# Designing a minibinder for a Marinobacter DUF2796 protein

A leucine set among glutamines and acidic side chains marks this site on the DUF2796 domain-containing protein from Marinobacter. A 69-residue minibinder covers the site's strands with two helices and the loop between them.

Target sequence: MKFQYPITLISILTLGLYSVSTVAQQNLQAHQHGMAELQVAISGEQIDVLLLSPAYNLVGYEHPPRSAEQHQTLESAVAWLKHTALVDTPHQQCTPEQSHVLTSWNDQHADHHGHGHDHDHDSSGHSDIEIIQRLHCPGLSDINELQTELFDRFPGVEKLKAQWVSPQGQNGARLSPGKHRFQLGR

Starting binder: QPLATDEELARLRERFRELFRILAGFSPEDDNDDQEFIDFPNSDPALIQELQDTFILYRDQVFARLNAQ

Modelled complex:
């Protein structure tokens, strides 16, 4: 038996285990290009929406905007996301009462990102955009289907993992450009 | 009324996202499948209620912080 390898193997295995566990756990759950997550809560005539996407899917880059073109792309995306109901009825009856766009890179201060020791910087190597909305949808109680225009606006979103909950239960579906509608199952 | 901290918001977000996974019966291996995300048979009313309450609380706390700027 060559026990001299146990110390070297343990050190190598320990480094490998730490790296694999940390990266695999975070990246597999949070960040996949072309994939976004949609979570919806329905109650009365109100819909609450959370969209989580890699920034790449929405703007084509994964860092704070640097060029004038990148700034314009982000501003255009944010304006659309703030003013468009991310899920809507077939007759487009939903209106955003509140909408907020959150970026994981926090475009307040480049100096905070330039230090390179925030755990967001170490854990992902990516940036996400989260959108949270409160929608008012007159006549929602008579509606059994919702839809999204997300795929038309953002071609970078190829698949959308959708989940919705109401007082009647919960359901889910994988959406795509050819499947952008889902049934509430009422 | 004190605003939620970043850590408190993160815990709320993690909790309602976990409840979505529990109710969906979704496993990590299924994230990479091409299979359609199938309708979830578990309809535990207590978990559904907790999910709605936690989601709405998260939304309200995010908006409260934005409005307090």
């Amino acid at each position: 038996m060559k026990f001299q390898y146990p110390i070297t193997l343990i050190s190598i295995l320990t480094l490998g285990l730490y790296s694999v566990s940390t990266v695999a756990q975070q990246n597999l759950q949070a960040h996949q290009h072309g994939m976004a997550e949609l979570q919806v809560a329905i109650s009365g005539e109100q819909i609450d929406v959370l969209l989580l996407s890699p920034a790449y899917n929405l703007v084509g880059y994964e860092h704070p905007p640097r060029s004038a073109e990148q700034h314009q792309t982000l501003e255009s995306a944010v304006a659309w996301l703030k003013h468009t109901a991310l899920v809507d009825t077939p007759h487009q009856q939903c209106t955003p009462e509140q909408s907020h766009v959150l970026t994981s890179w926090n475009d307040q201060h480049a100096d905070h990102h330039g230090h390179g020791h925030d755990h967001d910087h170490d854990s992902s190597g990516h940036s996400d955009i989260e959108i949270i909305q409160r929608l008012h949808c007159p006549g929602l109680s008579d509606i059994n289907e919702l839809q999204t225009e997300l795929f038309d606006r953002f071609p970078g979103v190829e698949k959308l993992k959708a989940q919705w909950v109401s007082p009647q239960g919960q359901n889910g579906a994988r959406l795509s450009p050819g499947k952008h509608r889902f049934q509430l199952g009422r | 009324q004190p605003l939620a901290t970043d850590e408190e918001l993160a815990r709320l977000r993690e909790r309602f996202r976990e409840l979505f996974r529990i109710l969906a019966g979704f496993s990590p291996e299924d994230d990479n499948d091409d299979q359609e995300f199938i309708d979830f048979p578990n309809s535990d009313p207590a978990l559904i209620q907790e999910l709605q309450d936690t989601f709405i609380l998260y939304r309200d706390q995010v908006f409260a912080r934005l409005n307090a700027q």

All structures and binding effects here are computed rather than measured. Each design mutates the baseline, the best binder so far, beginning with the starting sequence.

## Design 1

Problem: What is the predicted binding consequence of isoleucine in place of Arg13?

Solution: None. This first-helix position loses its salt bridge to the target's Glu130, and the pose shifts. New contacts from the binder's loop may compensate. The baseline stays.

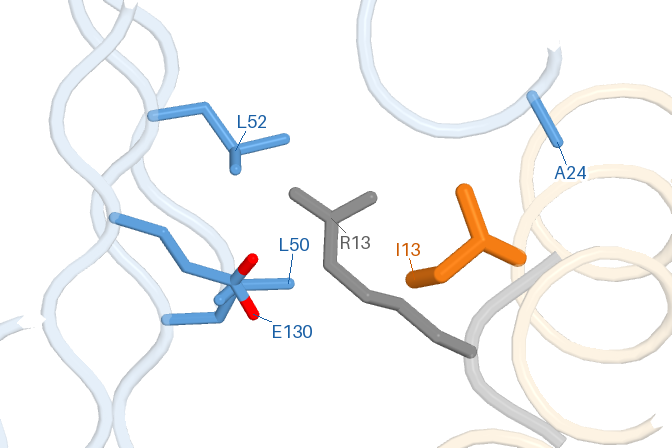
Isoleucine (orange) in place of Arg13 (gray), with target residues including Leu50 and Glu130 in blue. Each close-up shows one of several predicted models, with close polar atoms joined by dashes; the discussion ignores those that don't recur across predictions.

## Design 2

Problem: Were the binder to carry glutamate in place of Phe26, how would it fare?

Solution: Far better, by prediction. In the loop, phenylalanine lies against the target's Lys161, whereas glutamate forms a salt bridge with it. The binder's Ile38 also gains contact with that lysine. An aromatic ring may be poorly suited to this charged spot. Glu26 joins the baseline.

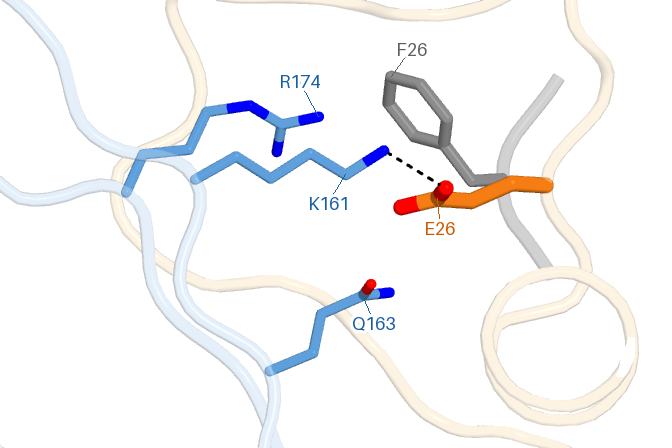
Glutamate in place of Phe26, with target Lys161, Gln163 and Arg174.

## Design 3

Problem: Does binding survive intact with leucine in place of Phe20?

Solution: No, predicted binding weakens sharply. From the first helix, the ring covers the target's Gln39, Gln163, Trp164 and Val165. Leucine reaches only the glutamines, suggesting that this patch needs a broad side chain. Phe20 stays.

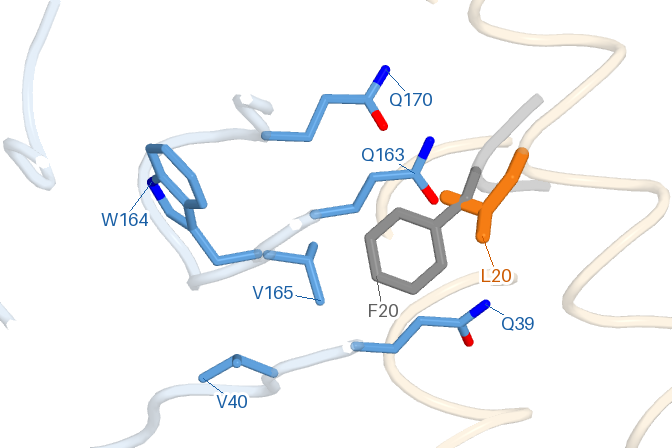
Leucine in place of Phe20, with target Gln39, Gln163, Trp164 and Val165.

## Design 4

Problem: Is tyrosine in place of Phe40 a gain or a loss for binding?

Solution: Seemingly neither; the prediction is a wash. This loop residue keeps the target's Gln170 and Asn171, trading contact with Gly172 for a hydrogen bond to the Asn171 backbone. Phe40 is retained.

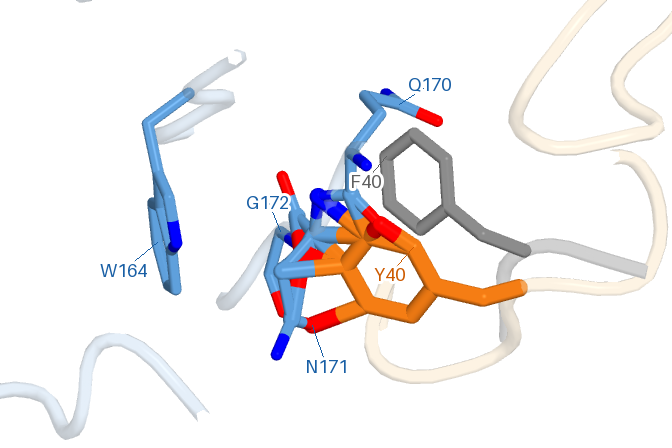
Tyrosine in place of Phe40, overlaid on the new pose with target Gln170, Asn171 and Gly172.

## Design 5

Problem: With tyrosine in place of Phe16, does the binder hold more tightly than the baseline?

Solution: No, modelled binding is essentially unchanged. This first-helix phenylalanine only grazes the target's Gln39 and Leu50. Tyrosine hydrogen-bonds to the former and rests on the latter, but packing lost along the second helix may offset this. The mutation is set aside.

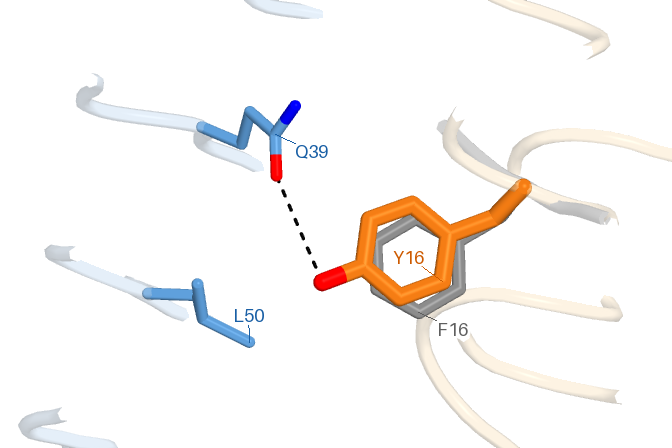
Tyrosine in place of Phe16, overlaid on the new pose with target Gln39 and Leu50.

## Design 6

Problem: True or false: with histidine in place of Phe16, the binder no longer matches the baseline.

Solution: True, it is predicted to bind far less well. Histidine also hydrogen-bonds to the target's Gln39 but misses Leu50, probably a poor partner for a polar ring. The pose shifts, and binder Arg17 loses its links to target Glu37 and Gln39. The baseline stands.

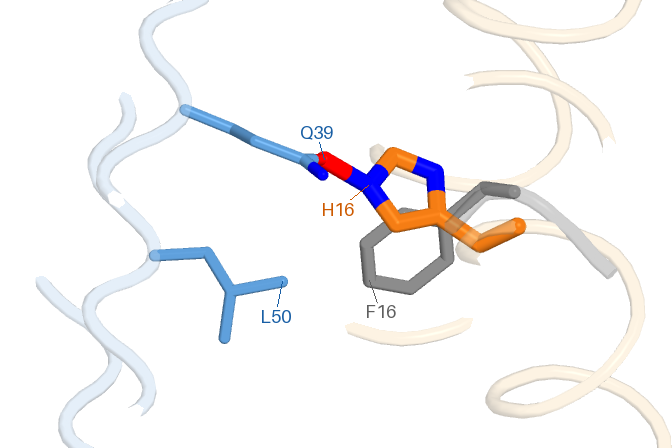
Histidine in place of Phe16, overlaid on the new pose with target Gln39 and Leu50.

## Design 7

Problem: Briefly, what is the predicted consequence of leucine in place of Phe63?

Solution: Steep decline. This second-helix ring spans the target's Gln98, His100, Ile132, Gln133 and Arg134. Leucine keeps only Gln98 and His100, apparently too small to bridge the two strands. Phe63 stays.

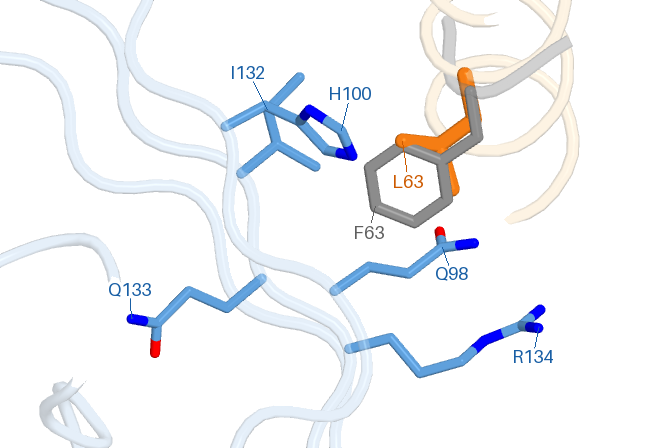
Leucine in place of Phe63, with target Gln98, His100, Ile132 and Arg134.

## Design 8

Problem: How would a binder with alanine in place of Leu66 fare against the baseline?

Solution: Better, according to the prediction. Both residues touch the target's His100 from the end of the second helix. Less bulk may let the helix settle, since binder Tyr58 gains packing against target Glu130, and binder Phe63 against target Ser99, although some contacts elsewhere lapse. Ala66 is carried forward.

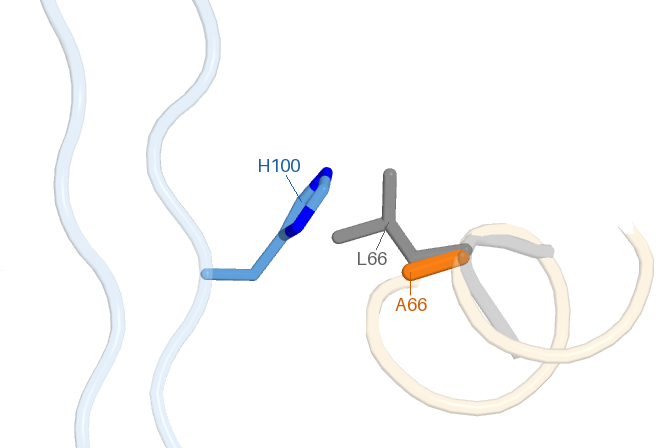
Alanine in place of Leu66, overlaid on the new pose with target His100.

## Design 9

Problem: Does binding withstand asparagine in place of Ala66?

Solution: Yes, it is predicted to remain intact. Asparagine adds a hydrogen bond to the target's His100 without evident benefit, perhaps because that bond merely replaces one to water. Ala66 remains.

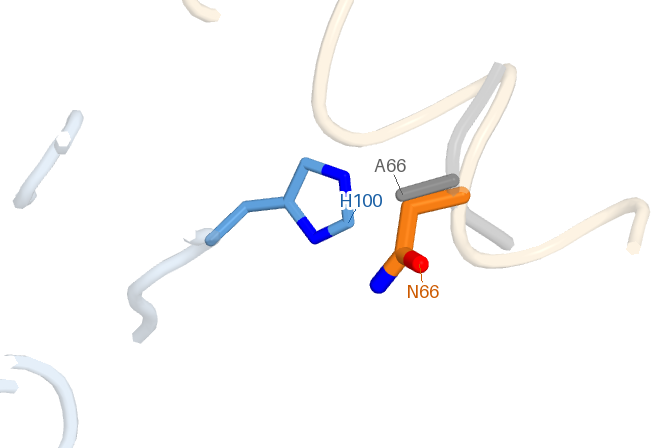
Asparagine in place of Ala66, with target His100.

## Design 10

Problem: Would you call aspartate in place of Glu36 a gain or a loss?

Solution: Neither, as modelled. The shorter acid forms a salt bridge with the target's Lys179, which glutamate simply touches in this baseline. The loop's backbone hydrogen bond to target Arg174 persists. Glu36 is kept.

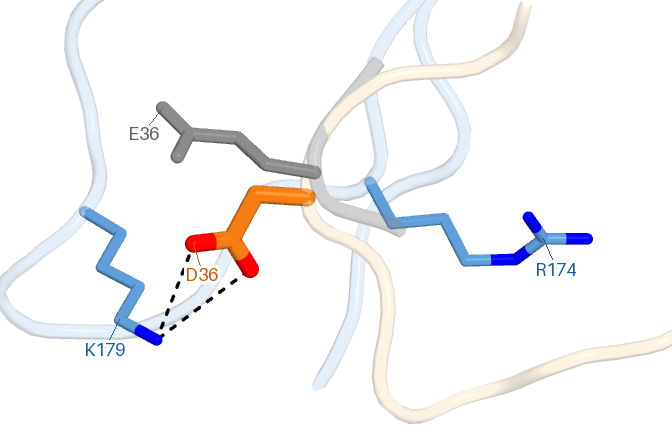
Aspartate in place of Glu36, with target Arg174 and Lys179.

## Design 11

Problem: Does glutamine in place of Glu36 tighten binding?

Solution: No, predicted binding hardly changes. Glutamine loses the backbone bond to the target's Arg174 and only brushes Ala173 and Lys179. Neither that bond nor the negative charge seems essential. The baseline stays.

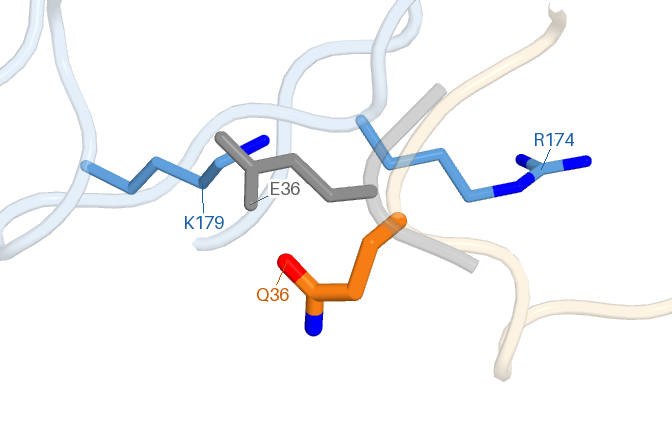
Glutamine in place of Glu36, with target Arg174 and Lys179.

## Design 12

Problem: True or false: serine in place of Phe37 leaves the binder weaker than the baseline.

Solution: False; it is expected to bind about as well. This loop ring only skims the target's Gly172 and Ala173, and serine's contact is similarly light, so there is probably little to lose. Phe37 remains.

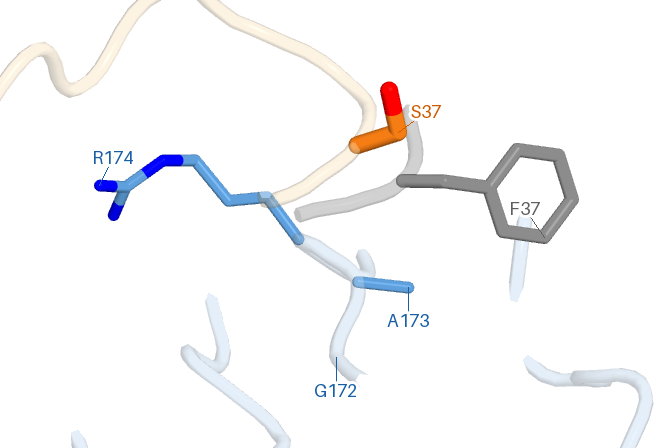
Serine in place of Phe37, with target Gly172, Ala173 and Arg174.

## Design 13

Problem: Sum up the predicted effect of tyrosine in place of Phe55.

Solution: A large decline. From the second helix, phenylalanine nestles against the target's Gln39 to Ala41 and Asp48 to Leu50. Tyrosine hydrogen-bonds to the backbone there but loses Val40 and Val49, while binder Phe20 leaves target Val165. The hydroxyl plausibly crowds a snug fit. Phe55 stays.

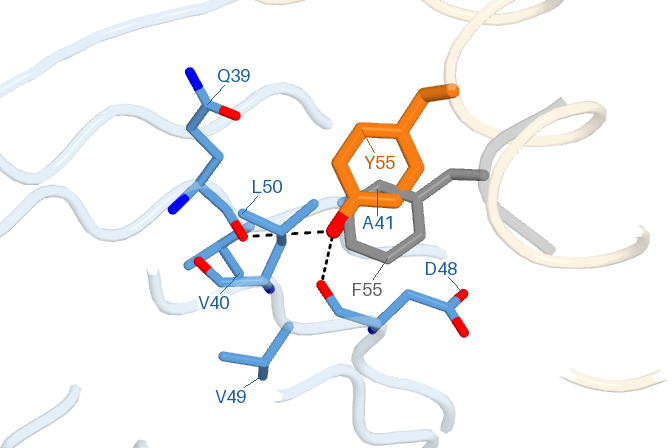
Tyrosine in place of Phe55, with target Gln39 to Ala41 and Asp48 to Leu50.

## Design 14

Problem: Were the binder to carry alanine in place of Glu26, how would it compare?

Solution: Predicted on par with the baseline. The salt bridge to the target's Lys161 disappears, and alanine makes no lasting contact. The gain in Design 2 may therefore owe more to removing phenylalanine than to pairing charges. Glu26 is retained.

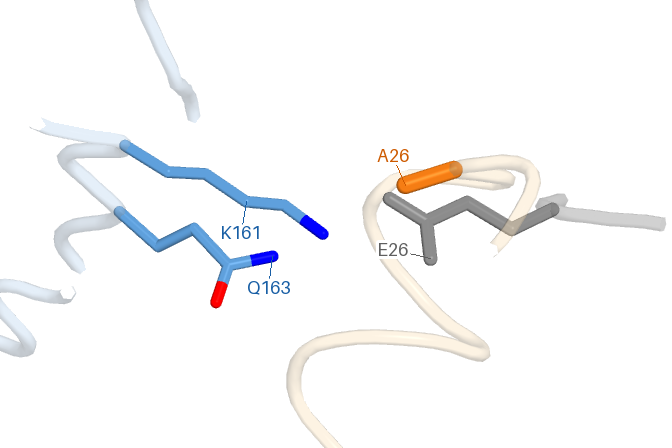
Alanine in place of Glu26, with target Lys161 and Gln163.

## Design 15

Problem: Is binding preserved with tyrosine in place of Arg21?

Solution: Yes, computed binding is about the same. This first-helix arginine has no stable target partner. Tyrosine reaches the target's Glu37 with a hydrogen bond that apparently adds little. Arg21 stays.

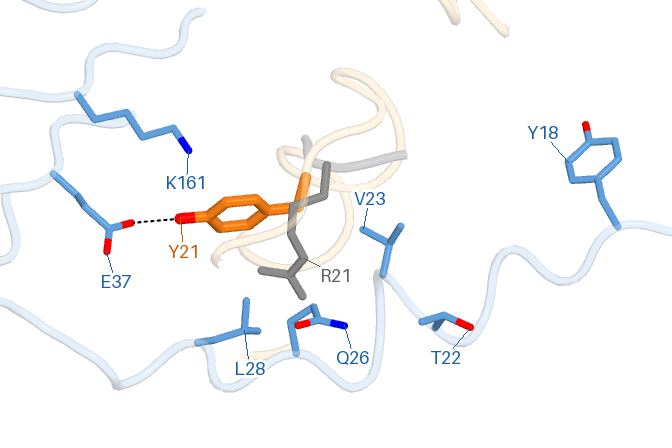
Tyrosine in place of Arg21, with target residues including Thr22, Gln26 and Glu37.

## Design 16

Problem: In your view, does leucine in place of Tyr58 bring a gain or a loss?

Solution: A large predicted loss. On the second helix, tyrosine hydrogen-bonds to the target's Glu130 and leans on Ile132, while leucine scarcely reaches either. The pose shifts and binder Phe20 loses much of its usual packing, suggesting that Tyr58 helps position the whole binder. It is kept.

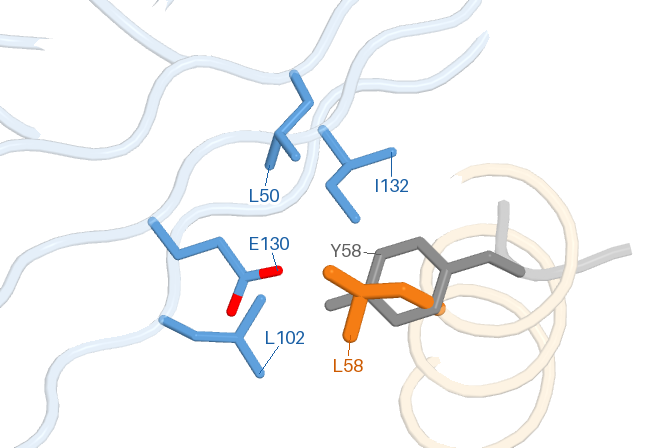
Leucine in place of Tyr58, with target Leu50, Glu130 and Ile132.

## Design 17

Problem: Is binding tighter with serine in place of Arg17?

Solution: No, the prediction is essentially unchanged. This first-helix position exchanges a salt bridge with the target's Glu37 for a hydrogen bond to Gln39. A new salt bridge from binder Asp31 to target Arg174 may help even the trade. Arg17 remains.

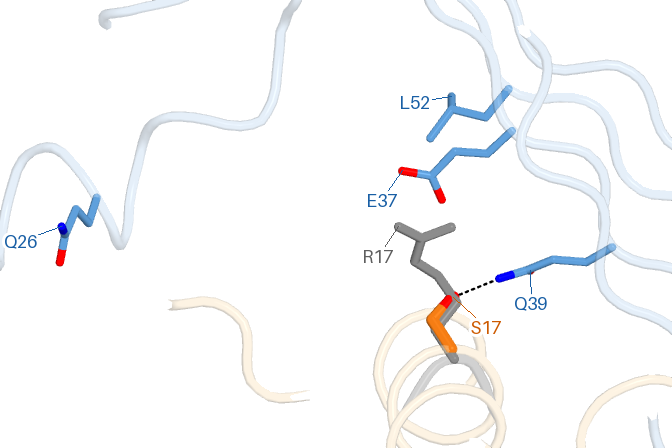
Serine in place of Arg17, with target Glu37 and Gln39.

## Design 18

Problem: True or false: with isoleucine in place of Phe16, the binder falls short of the baseline.

Solution: False; it is predicted to bind better. Both side chains rest on the target's Leu50, so that contact alone does not explain the gain. The smaller isoleucine may make room for binder Arg13, which now reaches target Gln39 and Leu50, though binder Tyr58 loses target Ile132. Ile16 is adopted.

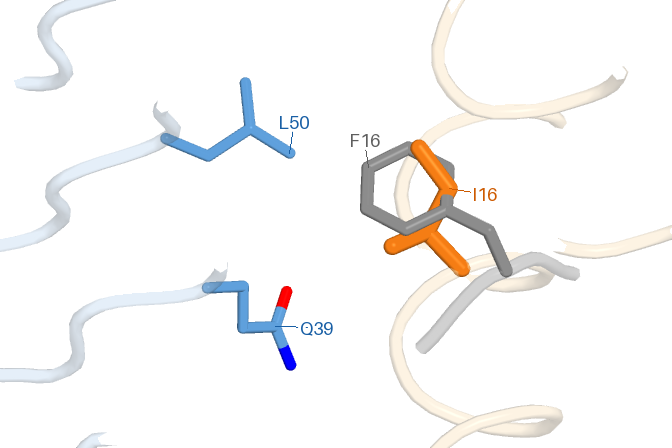
Isoleucine in place of Phe16, with target Gln39 and Leu50.

## The resulting binder

Design 18 is the best overall. It carries Ile16, Glu26 and Ala66, has a confidently modelled interface, and is predicted to bind far better than the starting binder.

Final sequence: QPLATDEELARLRERIRELFRILAGESPEDDNDDQEFIDFPNSDPALIQELQDTFILYRDQVFARANAQ

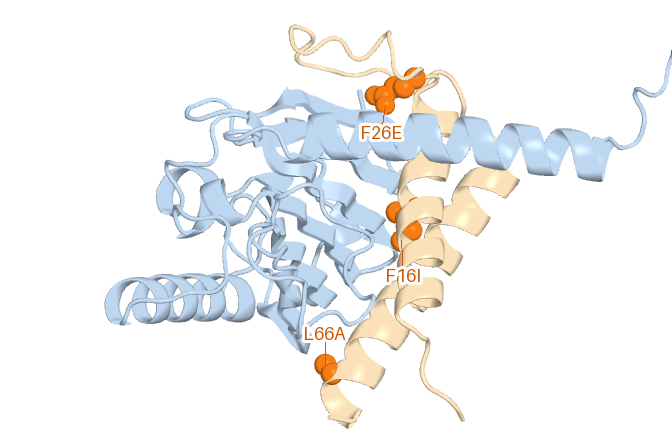
The final complex, with the target pale blue, the binder pale orange and side chains that differ from the start as orange spheres.

## What this target wants

The predictions favor four aromatic binder residues laid across the target's strands. Phe20 and Phe63 appear to need broad rings, Phe55 a ring without a hydroxyl, and Tyr58 the reach to hydrogen-bond with target Glu130. Binder position 16 does best with a hydrophobic side chain against target Leu50, with isoleucine leading those tried. Glutamate or alanine suits binder position 26, and alanine or asparagine suits 66.

Binder positions 13, 17, 21, 36, 37 and 40 tolerate the mutations tried, and an extra hydrogen bond or salt bridge seldom improves predicted binding by itself. The predictions argue against leucine at 20, 58, 63 or 66, tyrosine at 55, histidine at 16 and phenylalanine at 26.